# A nanobody against a YceI family protein

Our starting design is a 124-residue nanobody directed at a YceI family protein from Chitinophagales. Every structure and binding effect here is computed, not measured. Residues are numbered sequentially along each chain, not by an antibody scheme.

Target: MKMIIVFLCLIGSYFRASSQDVLVSTNGSISFFSETPIENIDATSSQVIGALNVKTKSIFFKVPMKTFEFKKALMQEHFNENYIESDKYPYSTFNGSINEDIDLTKEGTYQVTATGKLNIHGVEKERTIPGTIVVSAGQIEINCAFDTKVVDHQIKIPTVVVQHIAEVVNVKVHSVMTPIKSER

Starting design: QVQLVESGGGLVQAGGSLRLSCAASRRGFRIILMAWFRQAPGKEREFVAKIDINTGSTTYGDSVKGRFTISRDNAEYLVYLQMDSLKPEDTAVYYCAADALDDDGNFVTIEDYWGQGTQVTVSS

The two are predicted to dock like this:
């Protein structure tokens, strides 16, 4: 009885994550870039929402699609209405875990990969995405870059567009996450 | 289960003010962001305002900047939308939403589960 109780308490501590172990951001940045023969496509959002659990290494990002800003208002309108259909699919998300056995409570720079589900345009694909994590001064800074194909997420490019719209976009994410405040 | 409840809507003359409230009723969630949206008849849902519960940072939709103020009361998980200088085009059903962490530390998005919102009507 006594040894079983002690064992269960230790197991309980190792199996349960809590919100005290989580860092968050609501102002991260994401950009995508693609070259085309006619015009480069470049858009940025500064309203990326993210969370990282330092114990479980679970990582989450959410991007409100209507927060992407384009240099040209017509291109922004086409992005939202015709390509991504942002009223129907208002967010893109990534929900995954860092693969490497690292201790995110210790300061340092870590080269990592995260495997998870990337949902764009309502279409979910599993991806493994590389990134850099810097743990310093009670914060975690995340940088990553990856390519994604528009066709993988069922994004239709209208054939009436004369320009060759890029099929592959380079995505870059930057986020500085800070501890969530305790419940009181 | 987390519930969000909107209140404070009503009828007001142009130039008037209203304050909407959004309350999260369940302990055990850590709210990290709360936001207001609105939808007028025949129009698509529009972002109005959001507040980062952790930092207090606010963001506003272009159509409401300078007229609306989002604020929080952390003791009760309450968020307010103070709407000043109201115009007839502000007439809409207003909804709140939240991003939160559950007891296990998993991220979850919470929207108004009943889908009713709170009606704001601004007359000329």
């Amino acid at each position: 009885m006594k040894m079983i109780i002690v064992f269960l308490c230790l197991i309980g501590s190792y199996f349960r994550a809590s919100s005290q172990d989580v860092l968050v951001s609501t102002n991260g940045s994401i950009s995508f870039f693609s070259e085309t023969p006619i015009e480069n496509i470049d858009a940025t959002s500064s309203q990326v929402i993210g969370a990282l659990n330092v114990k479980t290494k679970s990582i989450f990002f959410k991007v409100p699609m209507k927060t992407f800003e384009f240099k040209k208002a017509l291109m922004q309108e086409h992005f939202n209405e015709n390509y991504i259909e942002s009223d129907k699919y208002p967010y893109s998300t990534f929900n995954g875990s860092i693969n490497e056995d690292i201790d995110l409570t210790k300061e340092g720079t870590y080269q990592v990969t995260a495997t998870g589900k990337l949902n764009i345009h309502g279409v979910e694909k599993e991806r493994t995405i590389p990134g850099t994590i810097v743990v310093s001064a009670g914060q975690i800074e995340i940088n990553c870059a990856f390519d994604t194909k528009v066709v993988d997420h069922q994004i239709k490019i209208p054939t009436v567009v004369v320009q060759h719209i890029a099929e592959v976009v380079n995505v870059k994410v930057h986020s500085v996450m800070t501890p969530i405040k305790s419940e009181r | 289960q987390v519930q969000l409840v909107e209140s404070g809507g009503g009828l007001v003359q142009a130039g008037g003010s209203l304050r909407l409230s959004c309350a999260a009723s369940r302990r055990g969630f850590r709210i990290i962001l709360m936001a207001w949206f609105r939808q007028a008849p025949g129009k698509e849902r529009e972002f109005v305002a959001k507040i980062d519960i952790n930092t207090g940072s606010t963001t506003y939709g272009d159509s409401v900047k300078g007229r609306f103020t989002i604020s929080r009361d952390n003791a009760e998980y309450l968020v307010y939308l103070q709407m000043d200088s109201l115009k007839p085009e502000d007439t809409a059903v207003y909804y709140c939403a939240a991003d939160a962490l559950d007891d296990d530390g998993n991220f979850v998005t919470i929207e108004d589960y009943w889908g009713q919102g709170t009606q704001v009507t601004v007359s000329s």

The binder's CDR1 lies against target Val24, Thr26, Ile49 and the C-terminal tail around Ile180. In CDR2, Lys50 hydrogen-bonds to target Gln47, Asp52 to target Thr26, and Asn54 to the tail's backbone. CDR3 crosses the target's strands, with Phe107 against Ile49 and Phe60, and Asp99 in a salt bridge with Lys62. Each mutant is built on the running best and compared with it.

## The edge of CDR3

Q: What is D103E predicted to do to the interaction?

A: It tightens it, and this mutant becomes the running best. Binder Asp103 only grazes target Arg16, Ser18 and Ser19, and the longer glutamate finds no lasting partner. Binder Asn54 also loses its hydrogen bond to the backbone of target Pro179. The contacts do not explain the gain.

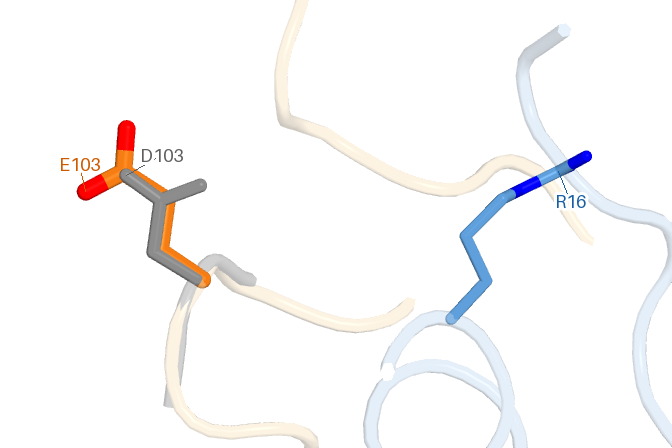
D103E near target Arg16, with the old side chain gray, the new one orange and target residues blue. In every panel, a dashed line is a polar contact in that particular model; the text follows the consensus of the predictions, so the two can differ.

## CDR2 and its neighbouring loops

Q: What is the predicted effect of K50Q with D99W on binding?

A: Negative, and strongly so. Binder Lys50 had hydrogen-bonded to target Gln47, and Asp99 had paired with target Lys62. Glutamine is shorter and uncharged, while bulky tryptophan cannot form a salt bridge. The mutant cannot be placed reliably, so we cannot divide the blame.

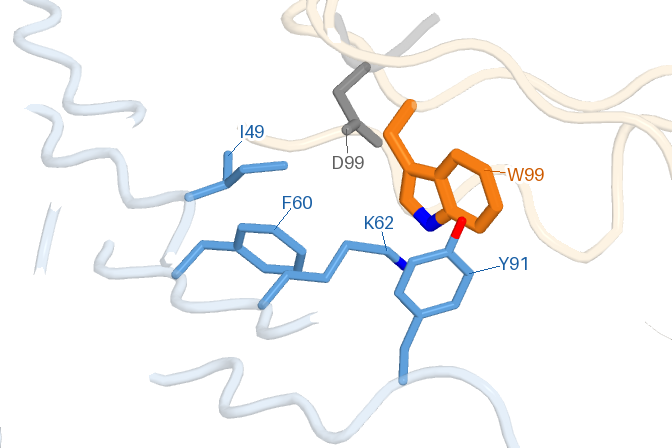
D99W with target Ile49, Phe60, Lys62 and Tyr91.

Q: Do I32L and D52A leave predicted affinity intact?

A: No, it drops steeply, and no dependable binding arrangement emerges. Binder Ile32 had rested against target Val24, and Asp52 had hydrogen-bonded to target Thr26. Leucine moves the branch point, and alanine has no side-chain acceptor. Either could matter.

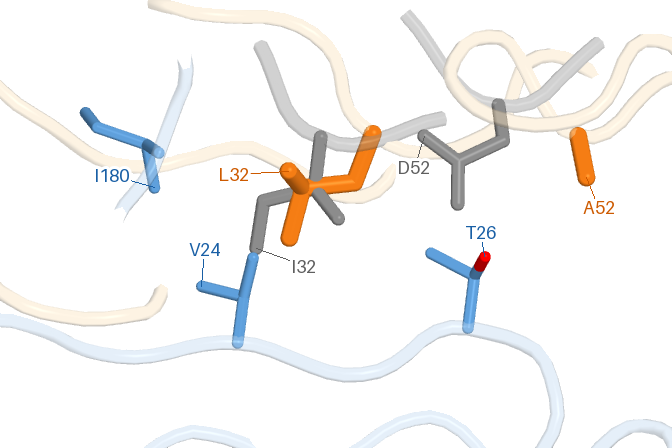
I32L and D52A with target Val24, Thr26 and Ile180.

Q: What do G28F and D52N do to the modelled interaction?

A: They loosen it greatly, leaving the binder's position uncertain. Asparagine could in principle still bond to target Thr26, so aspartate's charge may count. But binder Gly28, despite having no regular target contact, may give CDR1 a flexibility that phenylalanine removes.

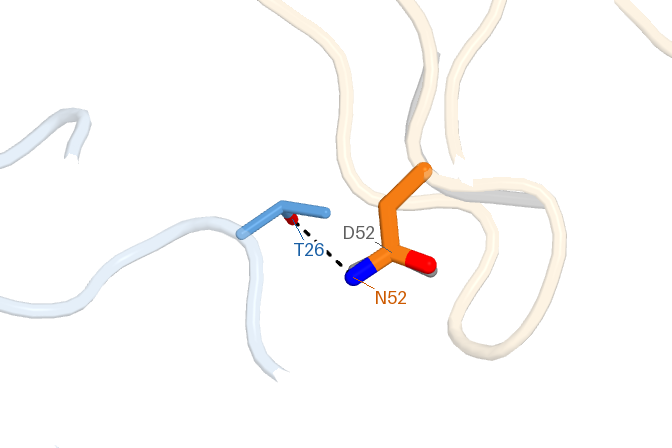
D52N beside target Thr26.

## CDR1 and nearby positions

Q: What effect is expected from R27M with F29M?

A: Negative. Binder Arg27 has no stable target contact, Phe29 just brushes target Glu183, and neither methionine engages. So little changes at the interface that the contacts leave the loss unexplained.

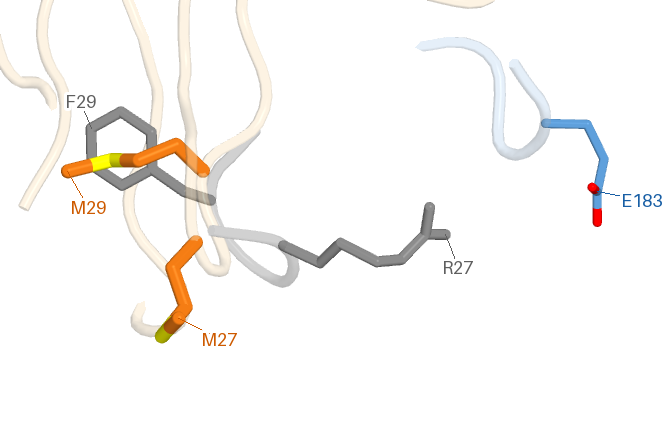
R27M and F29M near target Glu183.

Q: Does computed affinity survive R30K with N54D?

A: No, it falls sharply, and the binder sits differently. Binder Arg30 had leaned on target Ile180, while Asn54 touched Ile180 and Lys181 and bonded to the latter's backbone. Neither replacement holds the target. Aspartate lacks asparagine's donor amide, which could release the tail, though the lysine may contribute too.

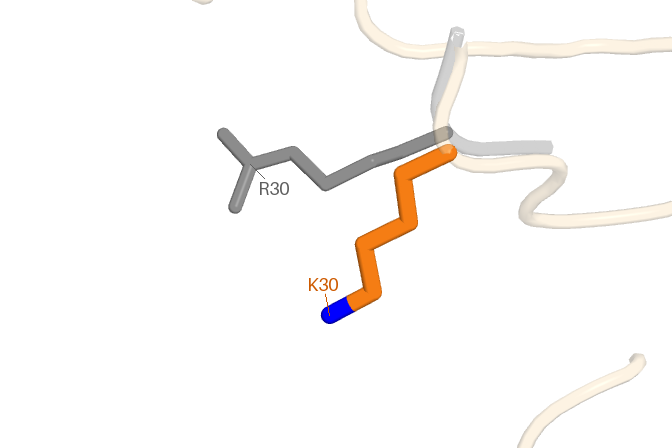
R30K, with the old binder laid onto the new pose and no target residue close enough to draw.

Q: What do we expect G28H and K50Y to do to the interaction?

A: They loosen it severely, and no trustworthy complex results. Histidine replaces the binder's non-contacting Gly28, and a rigid tyrosine replaces the flexible lysine that reached target Gln47. Both positions have appeared in large losses before, but neither has been changed alone.

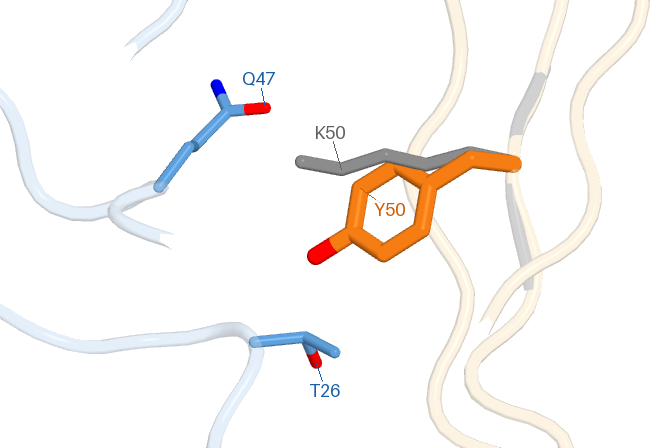
K50Y with target Thr26 and Gln47, the mutant laid onto the earlier design's pose.

## The target's strands

Q: What is the predicted effect of L33E with F107L?

A: Negative. Binder Glu33 still meets target Thr26 and Ile49, and Leu107 still meets target Ile49 and Phe60. Elsewhere, binder Lys50 gains a bond to Thr26's backbone, while framework Glu44 nears the like-charged target Glu81. That repulsion, a carboxylate beside hydrophobic Ile49, or the smaller side chain at 107 could account for the loss.

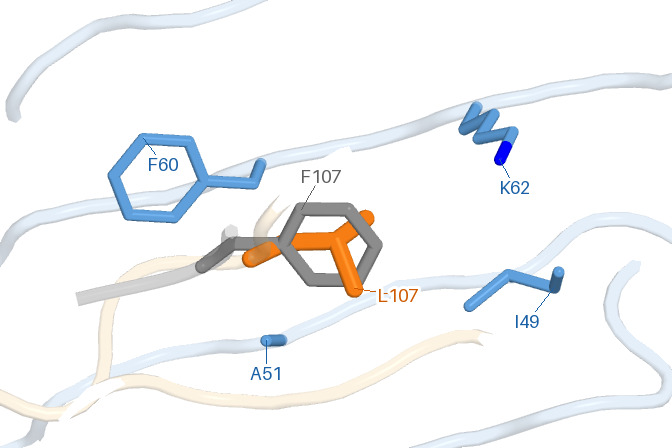
F107L with target Ile49, Ala51, Phe60 and Lys62.

Q: Do D102R and T109P leave predicted affinity unchanged?

A: No, it increases, and both are carried forward. In the previous running best, neither binder position holds a steady contact. Arg102 still has none, but Pro109 settles against target Phe60, a natural partner for its nonpolar ring.

The binder also shifts. Its Ile32 reaches target Thr26, its Val108 reaches target Ala51, and its Gly105 backbone bonds to target Asn53, while Phe107 leaves Ile49 and Phe60. Proline may reshape CDR3, but the charge reversal could also help.

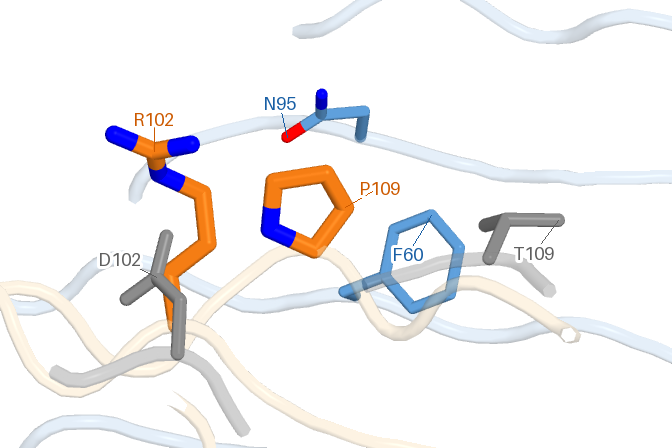
T109P and D102R with target Phe60 and Asn95, the old binder laid onto the new pose.

## Around the target's tail and Thr26

Q: What are R30D and D112E predicted to do to the interaction?

A: Nothing notable; it holds, and the running best stays. Binder Asp30 keeps arginine's contact with target Ile180 but loses Glu183 and the bond to Lys181's backbone. The longer Glu112 stays against target Tyr91 and adds a hydrogen bond to it, while binder Val108 leaves target Ala51. Gain and loss may cancel.

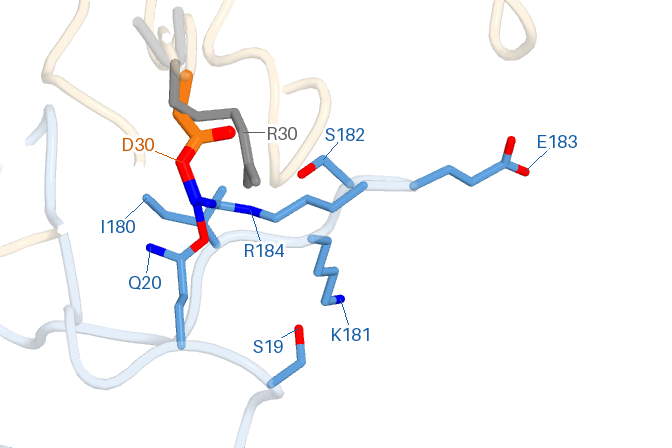
R30D with target Ser19, Gln20 and the tail from Ile180 to Arg184.

Q: What is the computed effect of the reversion E103D?

A: Neutral. Binder Glu103 sits near the like-charged target Glu183, and the shorter aspartate has no persistent contact. Easing that repulsion brings no clear benefit, so the running best keeps glutamate.

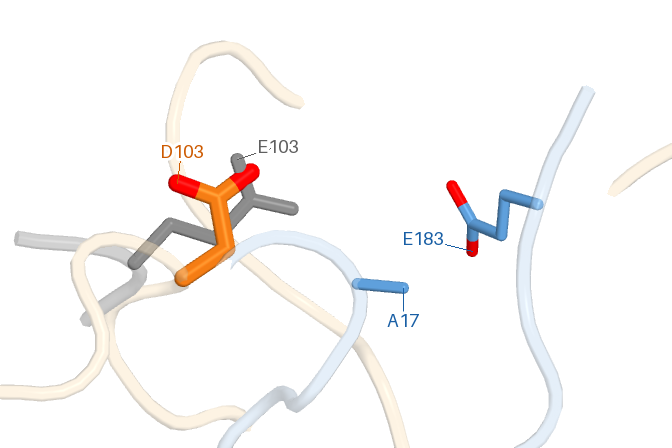
E103D near target Ala17 and Glu183.

Q: Do L33F and D52S preserve the expected affinity?

A: No, it drops a long way. Binder Phe33 keeps leucine's contact with target Thr26 and adds Ile49, but Ser52 loses the hydrogen bond and scarcely reaches Thr26. Binder Ile110 also leaves target Gly50. New bonds from binder Asn54 to target Thr178 and from Asp112 to target Tyr91 do not compensate. Every replacement of Asp52 so far accompanies a large loss, suggesting that its carboxylate matters, though each came with another change.

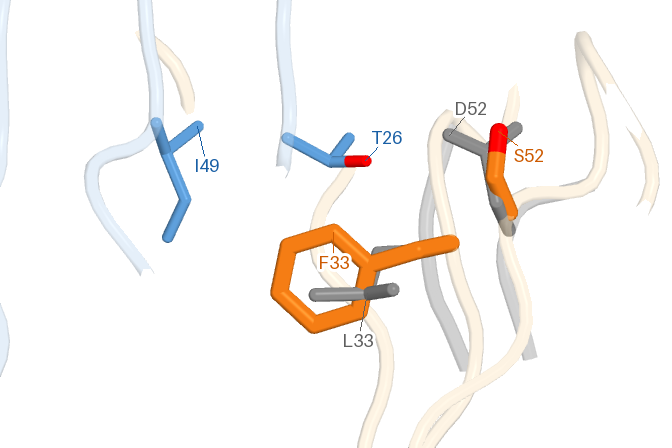
L33F and D52S with target Thr26 and Ile49.

## CDR3 and CDR1 across the binding face

Q: What do E103D and F107I together do to the modelled interaction?

A: They tighten it, giving a new running best. Binder Phe107 had lost its hold on the target, whereas Ile107 nestles among target Val22, Ala51, Leu52, Ser58, Ile59 and Phe60. Asp103 remains near target Glu183. Because E103D alone was neutral in this background, the gain most likely comes from isoleucine, whose compact, branched shape seems to suit this largely hydrophobic patch.

Its neighbours adjust. Binder Val108 trades target Ala51 and Ser58 for Asn95, and Pro109 leaves Phe60. Binder Asp99 meets target Ile49, and Asp112 bonds to target Tyr91.

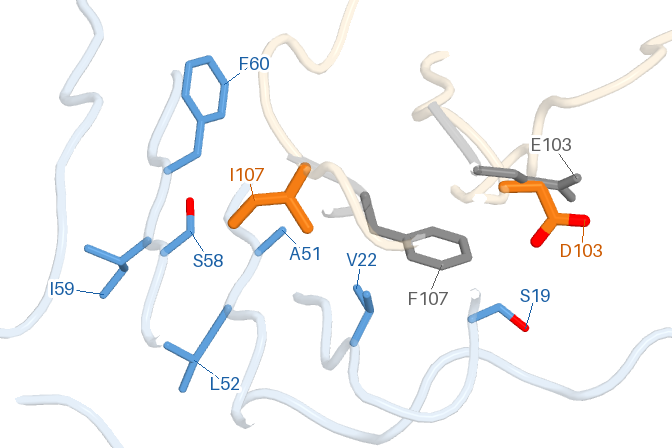
F107I and E103D with target Ser19, Val22, Ala51, Leu52, Ser58, Ile59 and Phe60.

Q: What is the predicted effect of R30L with L33N?

A: Negative. Binder Arg30 now forms a salt bridge with target Glu183 and hydrogen bonds to Ser19 and Lys181's backbone. Leucine retains only the shared contact with Ile180. Binder Asn33 still touches target Thr26, but is more polar than leucine. Since an earlier mutant tolerated Asp30, either arginine matters more in this arrangement or Asn33 bears the cost.

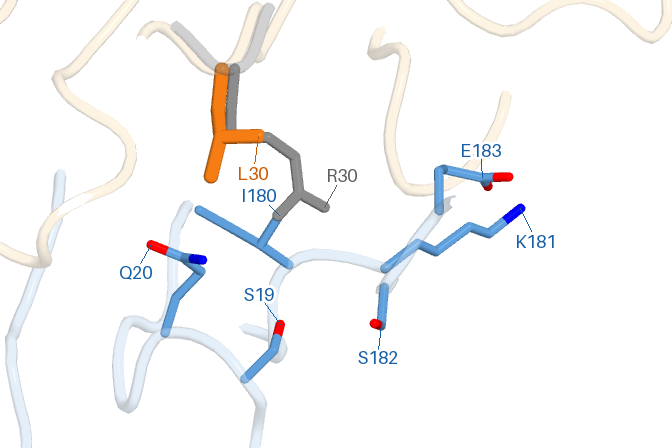
R30L with target Ser19, Gln20 and the tail from Ile180 to Glu183.

Q: Do F29H and D99R leave computed affinity intact?

A: No, it drops. Binder His29 loses phenylalanine's faint contact with target Glu183. Arg99 stays against target Ile49 but, being positive, cannot keep the salt bridge to Lys62. Binder Glu44 also loses its salt bridge to target Lys66, and Lys50 and Asp52 lose contacts with target Thr26. The charge reversal is a plausible cause, though it is not isolated.

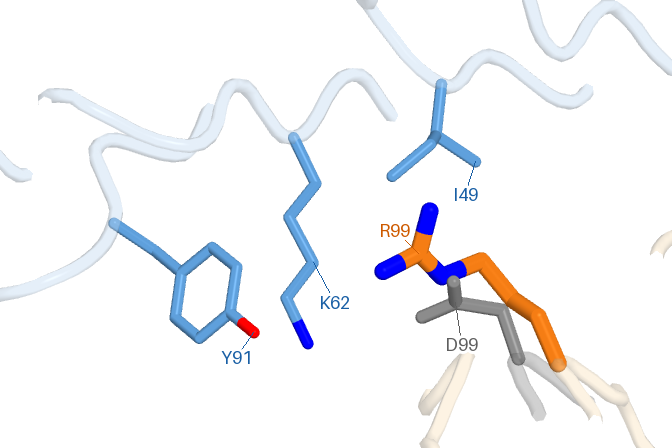
D99R with target Ile49, Lys62 and Tyr91.

## What this target wants

The overall best carries D102R, F107I and T109P, with position 103 back to aspartate. It is predicted to bind far better than the start, through a confidently modelled interface.

Final design: QVQLVESGGGLVQAGGSLRLSCAASRRGFRIILMAWFRQAPGKEREFVAKIDINTGSTTYGDSVKGRFTISRDNAEYLVYLQMDSLKPEDTAVYYCAADALRDDGNIVPIEDYWGQGTQVTVSS

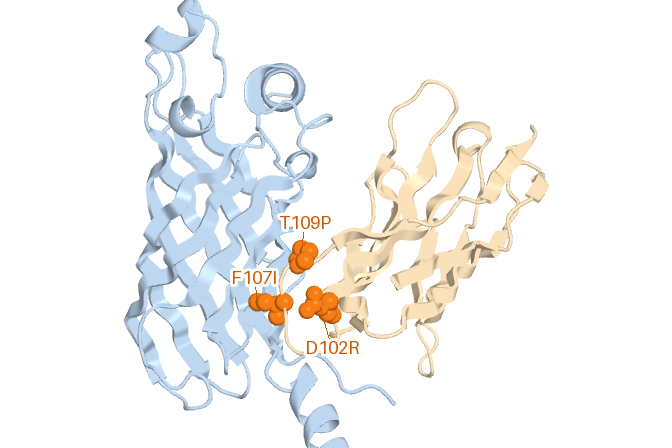
The final complex, with the target pale blue, the binder pale orange and side chains that differ from the start as orange spheres.

The predictions favor a hydrophobic CDR3 across the target's strands: isoleucine at 107 in the patch around Ala51 and Phe60, with Val108 and Ile110 also against Phe60. Arg102 and Pro109 are favored as a pair, while position 103 accepts either acid.

They also favor keeping the polar partners: binder Asp52 for target Thr26, Lys50 for Gln47, Asp99 for Lys62, and Asn54 for the tail's backbone. Binder Arg30 suits the tail's Glu183, though it is not always essential, and aliphatic Ile32 and Leu33 cover the area around target Val24 and Thr26.

The changes to avoid, judging only from paired mutants, are removing the carboxylate at binder 52 or 99, replacing Lys50, making 33 polar or aromatic, and substituting Gly28 or Phe29, even though these last two hardly contact the target.